The target is a roadblock/LC7 domain-containing protein from an unclassified Methanopyrus.

Target sequence: MELDDVVKEHGVLCAFVATEDGFVVDAAHDTDIDPEESAALAATAVMRLKNVMNRLIGESEEEMEIIAVCGHSLALKEVEGGLIVGLLYDSNEVPTGIVKLILQELEEEYRGRSVEELL

Starting minibinder: SDKVFILAGLNYLTNLADKVVNGVERLEEQGIEDKDILMEAAMEGAEEALEEHEEVMREIEEAEQ

In silico complex, binder last:
Amino acid sequence: MELDDVVKEHGVLCAFVATEDGFVVDAAHDTDIDPEESAALAATAVMRLKNVMNRLIGESEEEMEIIAVCGHSLALKEVEGGLIVGLLYDSNEVPTGIVKLILQELEEEYRGRSVEELL
Amino acid sequence: SDKVFILAGLNYLTNLADKVVNGVERLEEQGIEDKDILMEAAMEGAEEALEEHEEVMREIEEAEQ
Repeated sequence: MELDDVVKEHGVLCAFVATEDGFVVDAAHDTDIDPEESAALAATAVMRLKNVMNRLIGESEEEMEIIAVCGHSLALKEVEGGLIVGLLYDSNEVPTGIVKLILQELEEEYRGRSVEELL
Repeated sequence: SDKVFILAGLNYLTNLADKVVNGVERLEEQGIEDKDILMEAAMEGAEEALEEHEEVMREIEEAEQ
């Protein structure tokens, strides 16, 4: 599954793959916002939050994070090997179940891939 | 438009992370290990970030009338 296809076929505003420290490996978008800068900021912020919250309450049973922001949502999923896949979408237009399926497919696509292999 | 709402969302997310992480780490630097106290600081930071975001959203909605 290509990131461009996710944006074109599912109505997702931005799709990206980044490292946990915010380095963007790939991104696609259907907006006039710089997808690499936006993805890096989002990945960094979510990972900082996740690290603090894991210290306080323990790790989540699900490795997917959904943050709702005024009709838009950012969904993230960790990929084995230090990658994060993320989707920015309009929660009024894209059902959460579809987002979960897309993230699962992207996780499987990038599982076991190294950052060097993808660059 | 979608652009202004997306940028506001990124600002909220960044501010949320800053306030939650800074709130907890400040107490940890003082030697506080009680997780209930640290969680209260995290929740206070999150509340502050949400309040600031709601103000930003009100201002955006007024400007786009």

All structures and binding effects described here are computed predictions, and none has been measured.

Will T14V/V21T, in the binder's first helix, let it engage the target more strongly?

Result: No, it is predicted to bind about as strongly. V14 only grazes target L41 and A45, much as threonine grazed A45. T21, similar in shape to valine but more polar, keeps target V52 and loses R48. The starting design remains the template, meaning the best design so far, on which each candidate is built and against which it is judged.

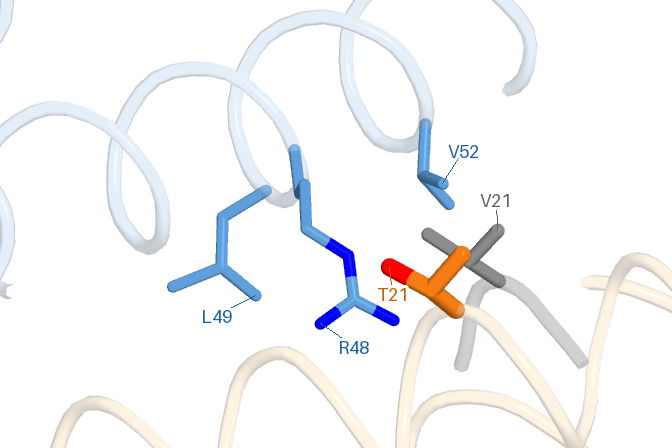
V21T beside target R48, L49 and V52, with the old side chain gray, the new one orange and target residues blue. The close-ups each come from a single predicted structure, whose polar contacts are dashed; the discussion ignores those that don't recur across predictions.

What would you expect T14Q alone to do to the strength of binding, if anything?

Result: Probably nothing, according to the prediction. The longer glutamine packs against target L41 where threonine only brushed A45, but that extra reach is apparently too little to matter. The template stays.

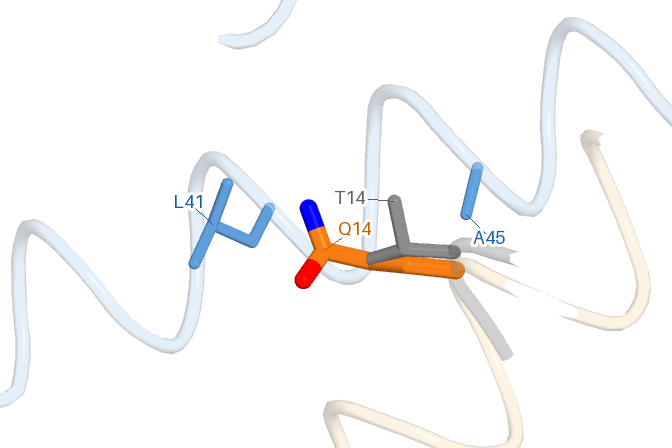
T14Q with target L41 and A45.

Does D2N/K3A, at the start of the first helix, weaken binding?

Result: No, predicted binding looks unaffected. N2 settles against target L13, the shortened residue 3 trades target I33 for T31, and binder F5 picks up target H72. The contacts shuffle without a clear benefit, and neither change is kept.

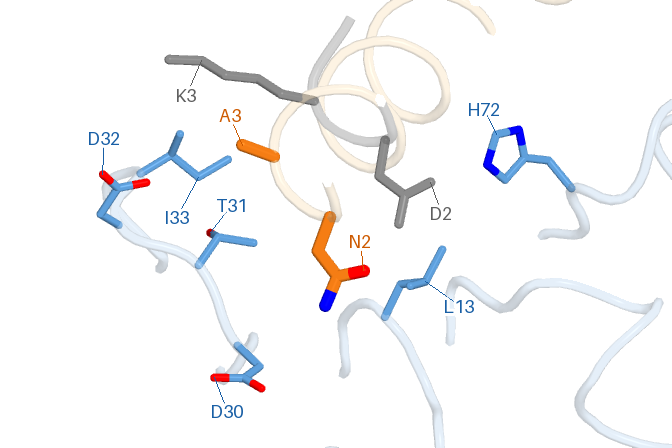
D2N and K3A near target L13, T31, I33 and H72.

If we introduced L7F/L38Q, one change in each helix, should we expect the binder to improve?

Result: No, expect a decline. F7 still meets target I33 and Q38 still meets target L56, while contacts shift elsewhere, with target V69 passing from binder Y12 to binder H53. A polar amide is probably a poorer partner for L56 than leucine, though the bulkier F7 could also be responsible.

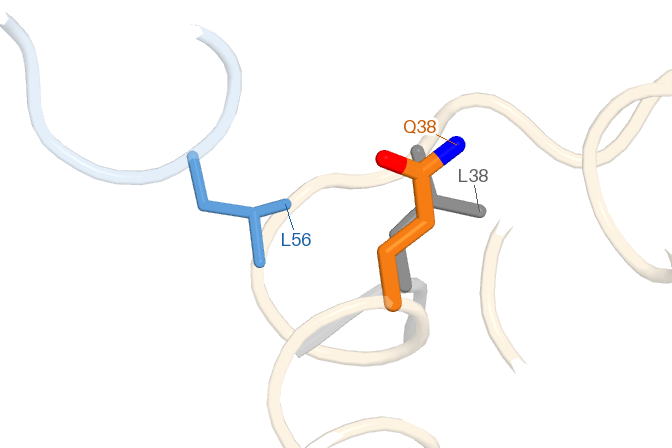
L38Q next to target L56.

Is binding gained or reduced with L38I/M39R, in the second helix?

Result: Reduced, in the prediction. In the template, L38 rests on target L56, and M39 on target M53, L56 and I57. The candidate cannot be placed on the target with confidence, so its contacts are unknown. A charged arginine seems ill suited to this greasy patch, but the changes were not tested separately.

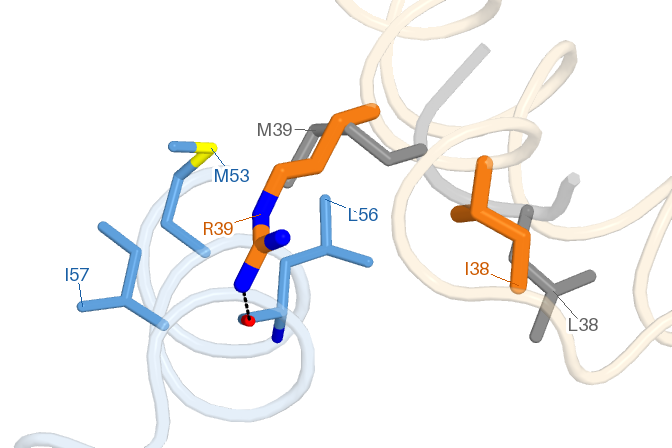
L38I and M39R with target M53, L56 and I57.

How would you characterise the impact of L13V/L16P on the bound state?

Result: The modelled bound state is greatly destabilised. Binder L13 lay against target A42, A45 and V46, and binder L16 against target L49, but no reliable bound arrangement emerges for the candidate. Proline is the natural suspect, since it lacks the backbone NH needed in the middle of a helix.

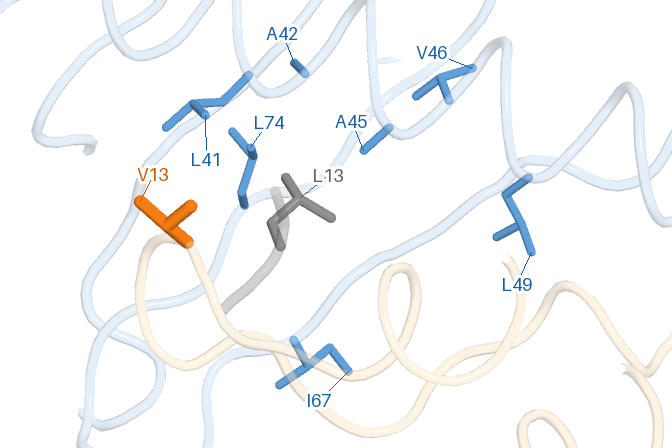
L13V among target A42, A45, V46 and I67.

Will T14R/D18Y let the binder engage the target more strongly?

Result: Yes, much more strongly by prediction. Where threonine hardly reached target A45, R14 lies across L41, A42 and A45, presumably using its long hydrocarbon stem. Y18 gives up aspartate's salt bridge to target R48 and finds no steady partner here.

The rest of the helix adjusts too. Binder L7 gains target P35 and binder L10 gains A39 and V69, while binder Y12, L13 and L16 lose contacts. Arginine's coverage is an appealing explanation, but the gain belongs to the pair, and both changes enter the template.

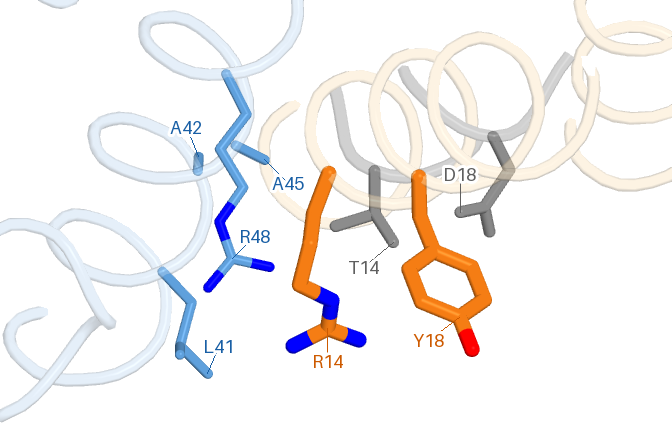
T14R and D18Y with target L41, A42, A45 and R48.

What would you expect R14Q/E28L to do to binding?

Result: Probably weaken it, and the predicted loss is large. Q14 holds target L41 and A45 but lets go of A42. L28 cannot form glutamate's salt bridge with target R55, and binder E25 loses its own bridge to that arginine. Binder L10 and V21 also shed some packing. Either change could contribute, and the template keeps R14 and E28.

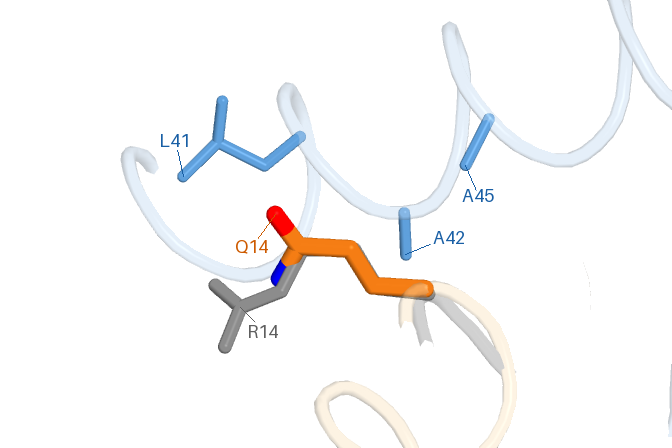
R14Q against target L41, A42 and A45.

Does K3M/M39F weaken binding?

Result: No, it is predicted to strengthen it. M3 keeps lysine's contacts with target T31 and I33 and adds P35, although binder L7 loses I33. An uncharged, flexible chain plausibly suits this largely nonpolar spot. On the second helix, F39 rests on target I57, where methionine had been touching M53 and L56. The credit cannot be divided, and both changes are carried forward.

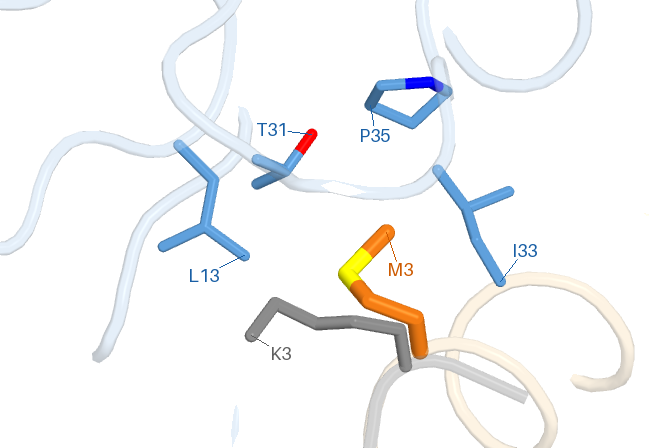
K3M beside target T31, I33 and P35.

If we introduced L13V by itself, should we expect the binder to improve?

Result: Yes, improvement is expected. In this template binder L13 packs against target I67, and the smaller valine touches both I67 and A42. Binder R14 gains contact with A42 as well, while binder L10 loses it and F39 slips off target I57.

A compact side chain may let the helix sit more comfortably. This also points to proline as the trouble in L13V/L16P, though the template has changed since. V13 is kept.

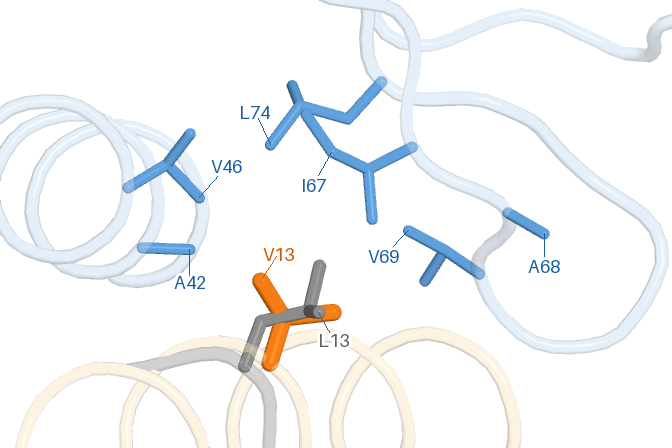
L13V with target A42, V46, I67 and V69.

Is binding gained or reduced with E28L alone?

Result: Predicted binding is reduced. Leucine only skims target R55, and the salt bridges from binder positions 28 and 25 both disappear. Binder K35 moves its hydrogen bond from the backbone of target R55 to that of L56. E28 therefore seems to support a small polar network. The drop is smaller than with R14Q/E28L, hinting that R14 matters too, although the templates differ.

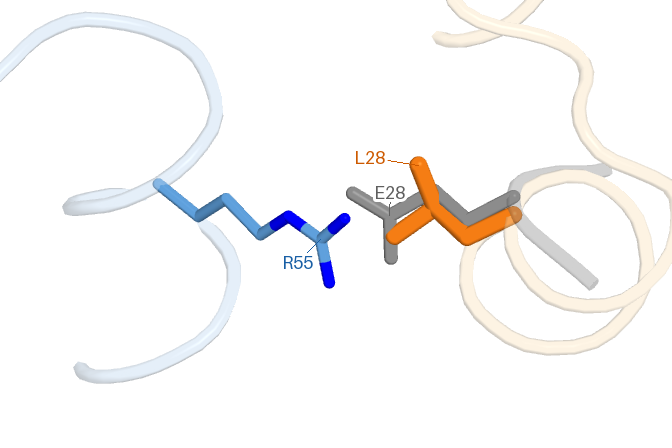
E28L beside target R55.

How would you characterise the impact of K35F/L38F on the bound state?

Result: The bound state is predicted to be heavily destabilised. Both original residues pack against target L56, and K35 also donates a hydrogen bond to the backbone of target R55. Phenylalanine cannot make that bond, and the rings may crowd the site. With no dependable placement for this candidate, those explanations remain guesses.

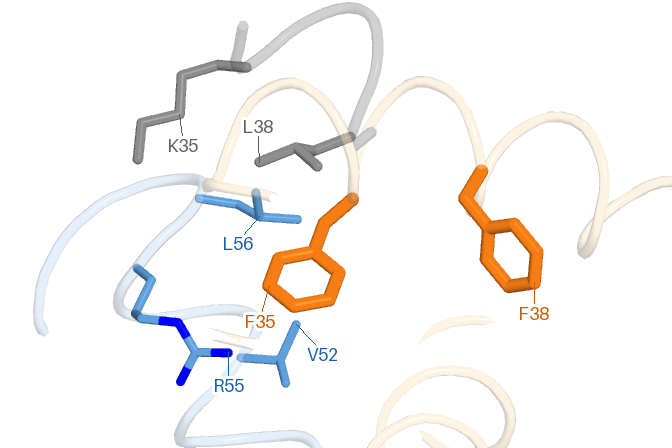
K35F and L38F laid onto the template's pose, near target V52, R55 and L56.

Will I6K/E28S let the binder engage the target more strongly?

Result: No, the prediction has it binding far less strongly. Binder I6 sat against target H72 and L88, whereas lysine keeps H72 and trades L88 for target L13, bringing a charge to a mostly hydrophobic site. S28 hydrogen-bonds to target R55 but offers no opposite charge, and binder K35 loses its backbone bond. The two ends of the interface may both suffer.

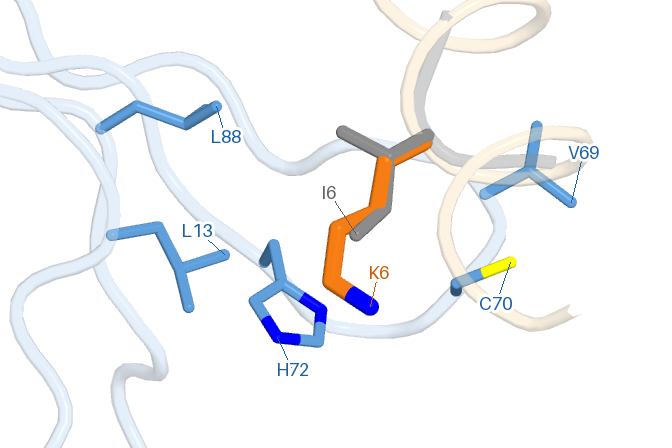
I6K among target L13, H72 and L88.

What, if anything, would you expect F39L to do to the strength of binding?

Result: Probably nothing, as modelled. By now F39 only brushes target M53 and L56. Leucine packs against L56 and I57, yet the closer contact brings no clear gain. The position evidently does not need a ring, but with no improvement the template keeps F39.

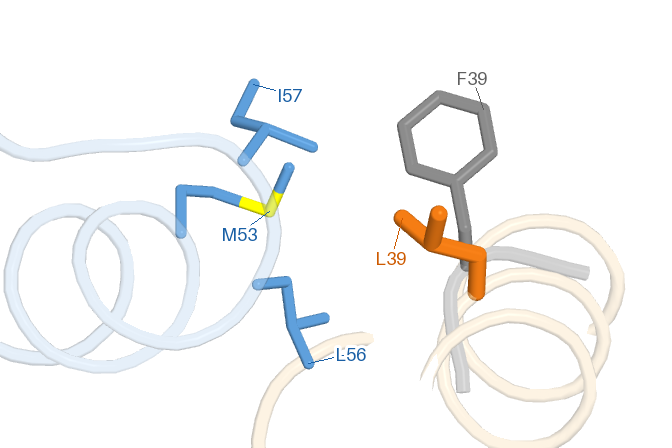
F39L with target M53, L56 and I57.

Does V13F/L38Q weaken binding?

Result: Yes, the predicted weakening is large. F13 keeps target I67 but exchanges A42 for V69, while Q38 stays against target L56. Binder L10 shifts from target L88 toward A42 and L74, V21 loses target L49, and E25 loses its bridge to target R55. Such scattered effects suggest that the ring nudges the helix out of place, which fits the earlier preference for valine. However, L38Q has appeared in a weaker candidate before and may share the blame.

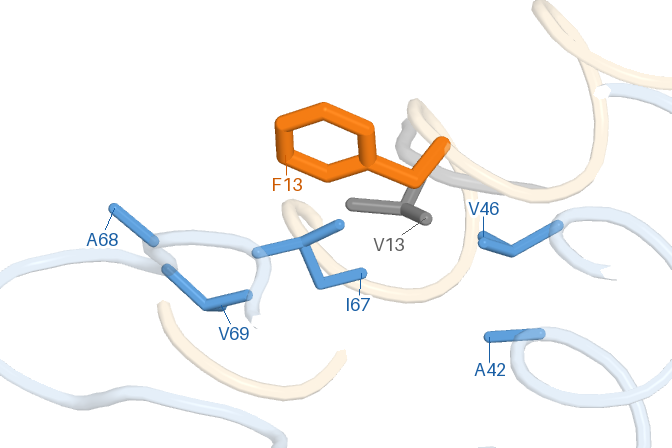
V13F near target A42, I67 and V69.

If we introduced V20I/V21E, should we expect the binder to improve?

Result: No, expect a decline. I20 meets target L49 just as valine did. E21 still touches target R48 and V52, but loses L49 and forms no salt bridge with R48. The likelier cost is putting a charge into hydrophobic packing, though the extra bulk at position 20 cannot be ruled out.

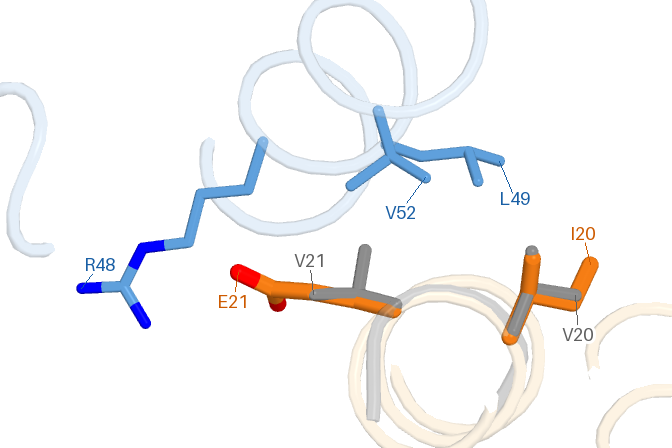
V20I and V21E with target R48, L49 and V52.

Is binding gained or reduced with F5E/K35R?

Result: Neither, as predicted binding is about unchanged. E5 retains only a glancing touch on target C70, where phenylalanine packed. R35 merely brushes target R55 and L56, without lysine's backbone hydrogen bond. The contacts alone do not explain this tolerance, but those interactions seem dispensable here. The template stays.

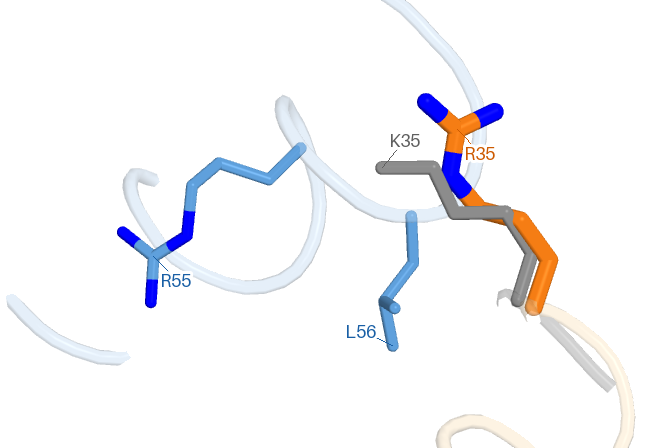
K35R beside target R55 and L56.

How would you characterise the impact of R14L/A17R on the bound state?

Result: It is strongly destabilised in the prediction. L14 keeps target L41 but no longer covers A42 and A45. Binder A17 fitted against target A45 and L49, and arginine retains those contacts while bringing its positive charge close to target R48. Binder L10, V13 and Y18 lose packing, despite gains at L16 and F39. Repulsion, crowding and lost coverage could all contribute.

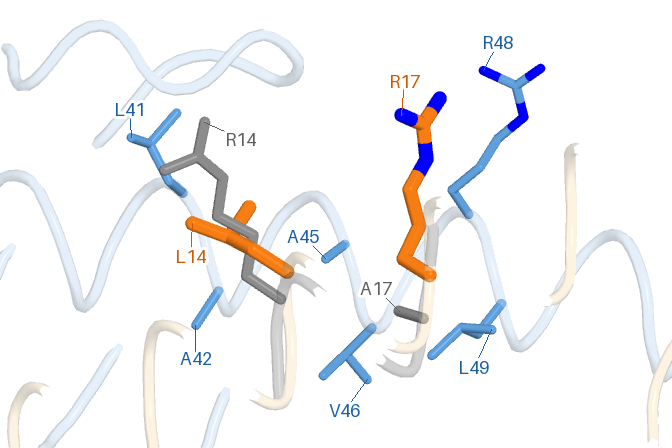
R14L and A17R with target L41, A42, A45, R48 and L49.

The best design overall is the starting binder with K3M/L13V/T14R/D18Y/M39F. It is predicted to bind far better than the start, through a confidently modelled interface.

Final sequence: SDMVFILAGLNYVRNLAYKVVNGVERLEEQGIEDKDILFEAAMEGAEEALEEHEEVMREIEEAEQ

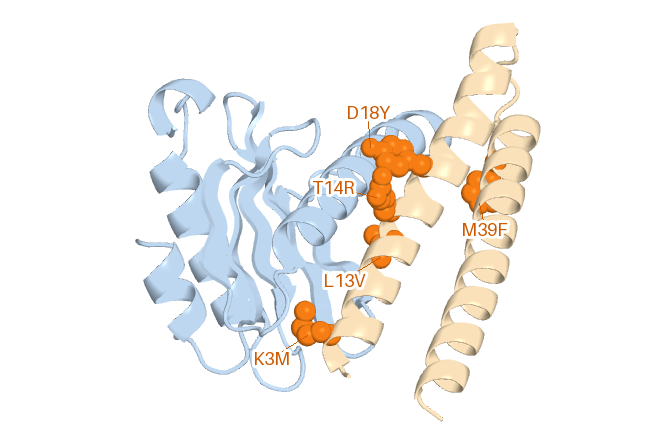
The final complex, with the target pale blue, the binder pale orange and side chains that differ from the start as orange spheres.

For this target, the predictions favor a long, mostly hydrophobic face on the binder's first helix. At one end, binder M3 and L7 meet target P35, I6 covers target H72 and L88, and L10 spans target S38, A39, V69 and L88. In the middle, they favor a compact valine at binder position 13, against target A42 and I67, and a long arginine at 14, across target L41, A42 and A45. That arginine arrived together with Y18, which in the final design packs against target A45 and R48. Small nonpolar residues at binder positions 17, 20, 21 and 24 continue the face toward target L49 and V52.

At the other end, the predictions favor acidic E25 and E28 around target R55, with binder L38 against target L56. Binder positions 5, 35 and 39 allow some latitude. Replacing E28 with leucine is unfavorable on its own. The other warnings come from paired changes and are less certain: avoid proline within the first helix, charges at binder positions 6, 17, 21 and 39, glutamine at 38, and aromatic rings at 13 or at 35 and 38 together.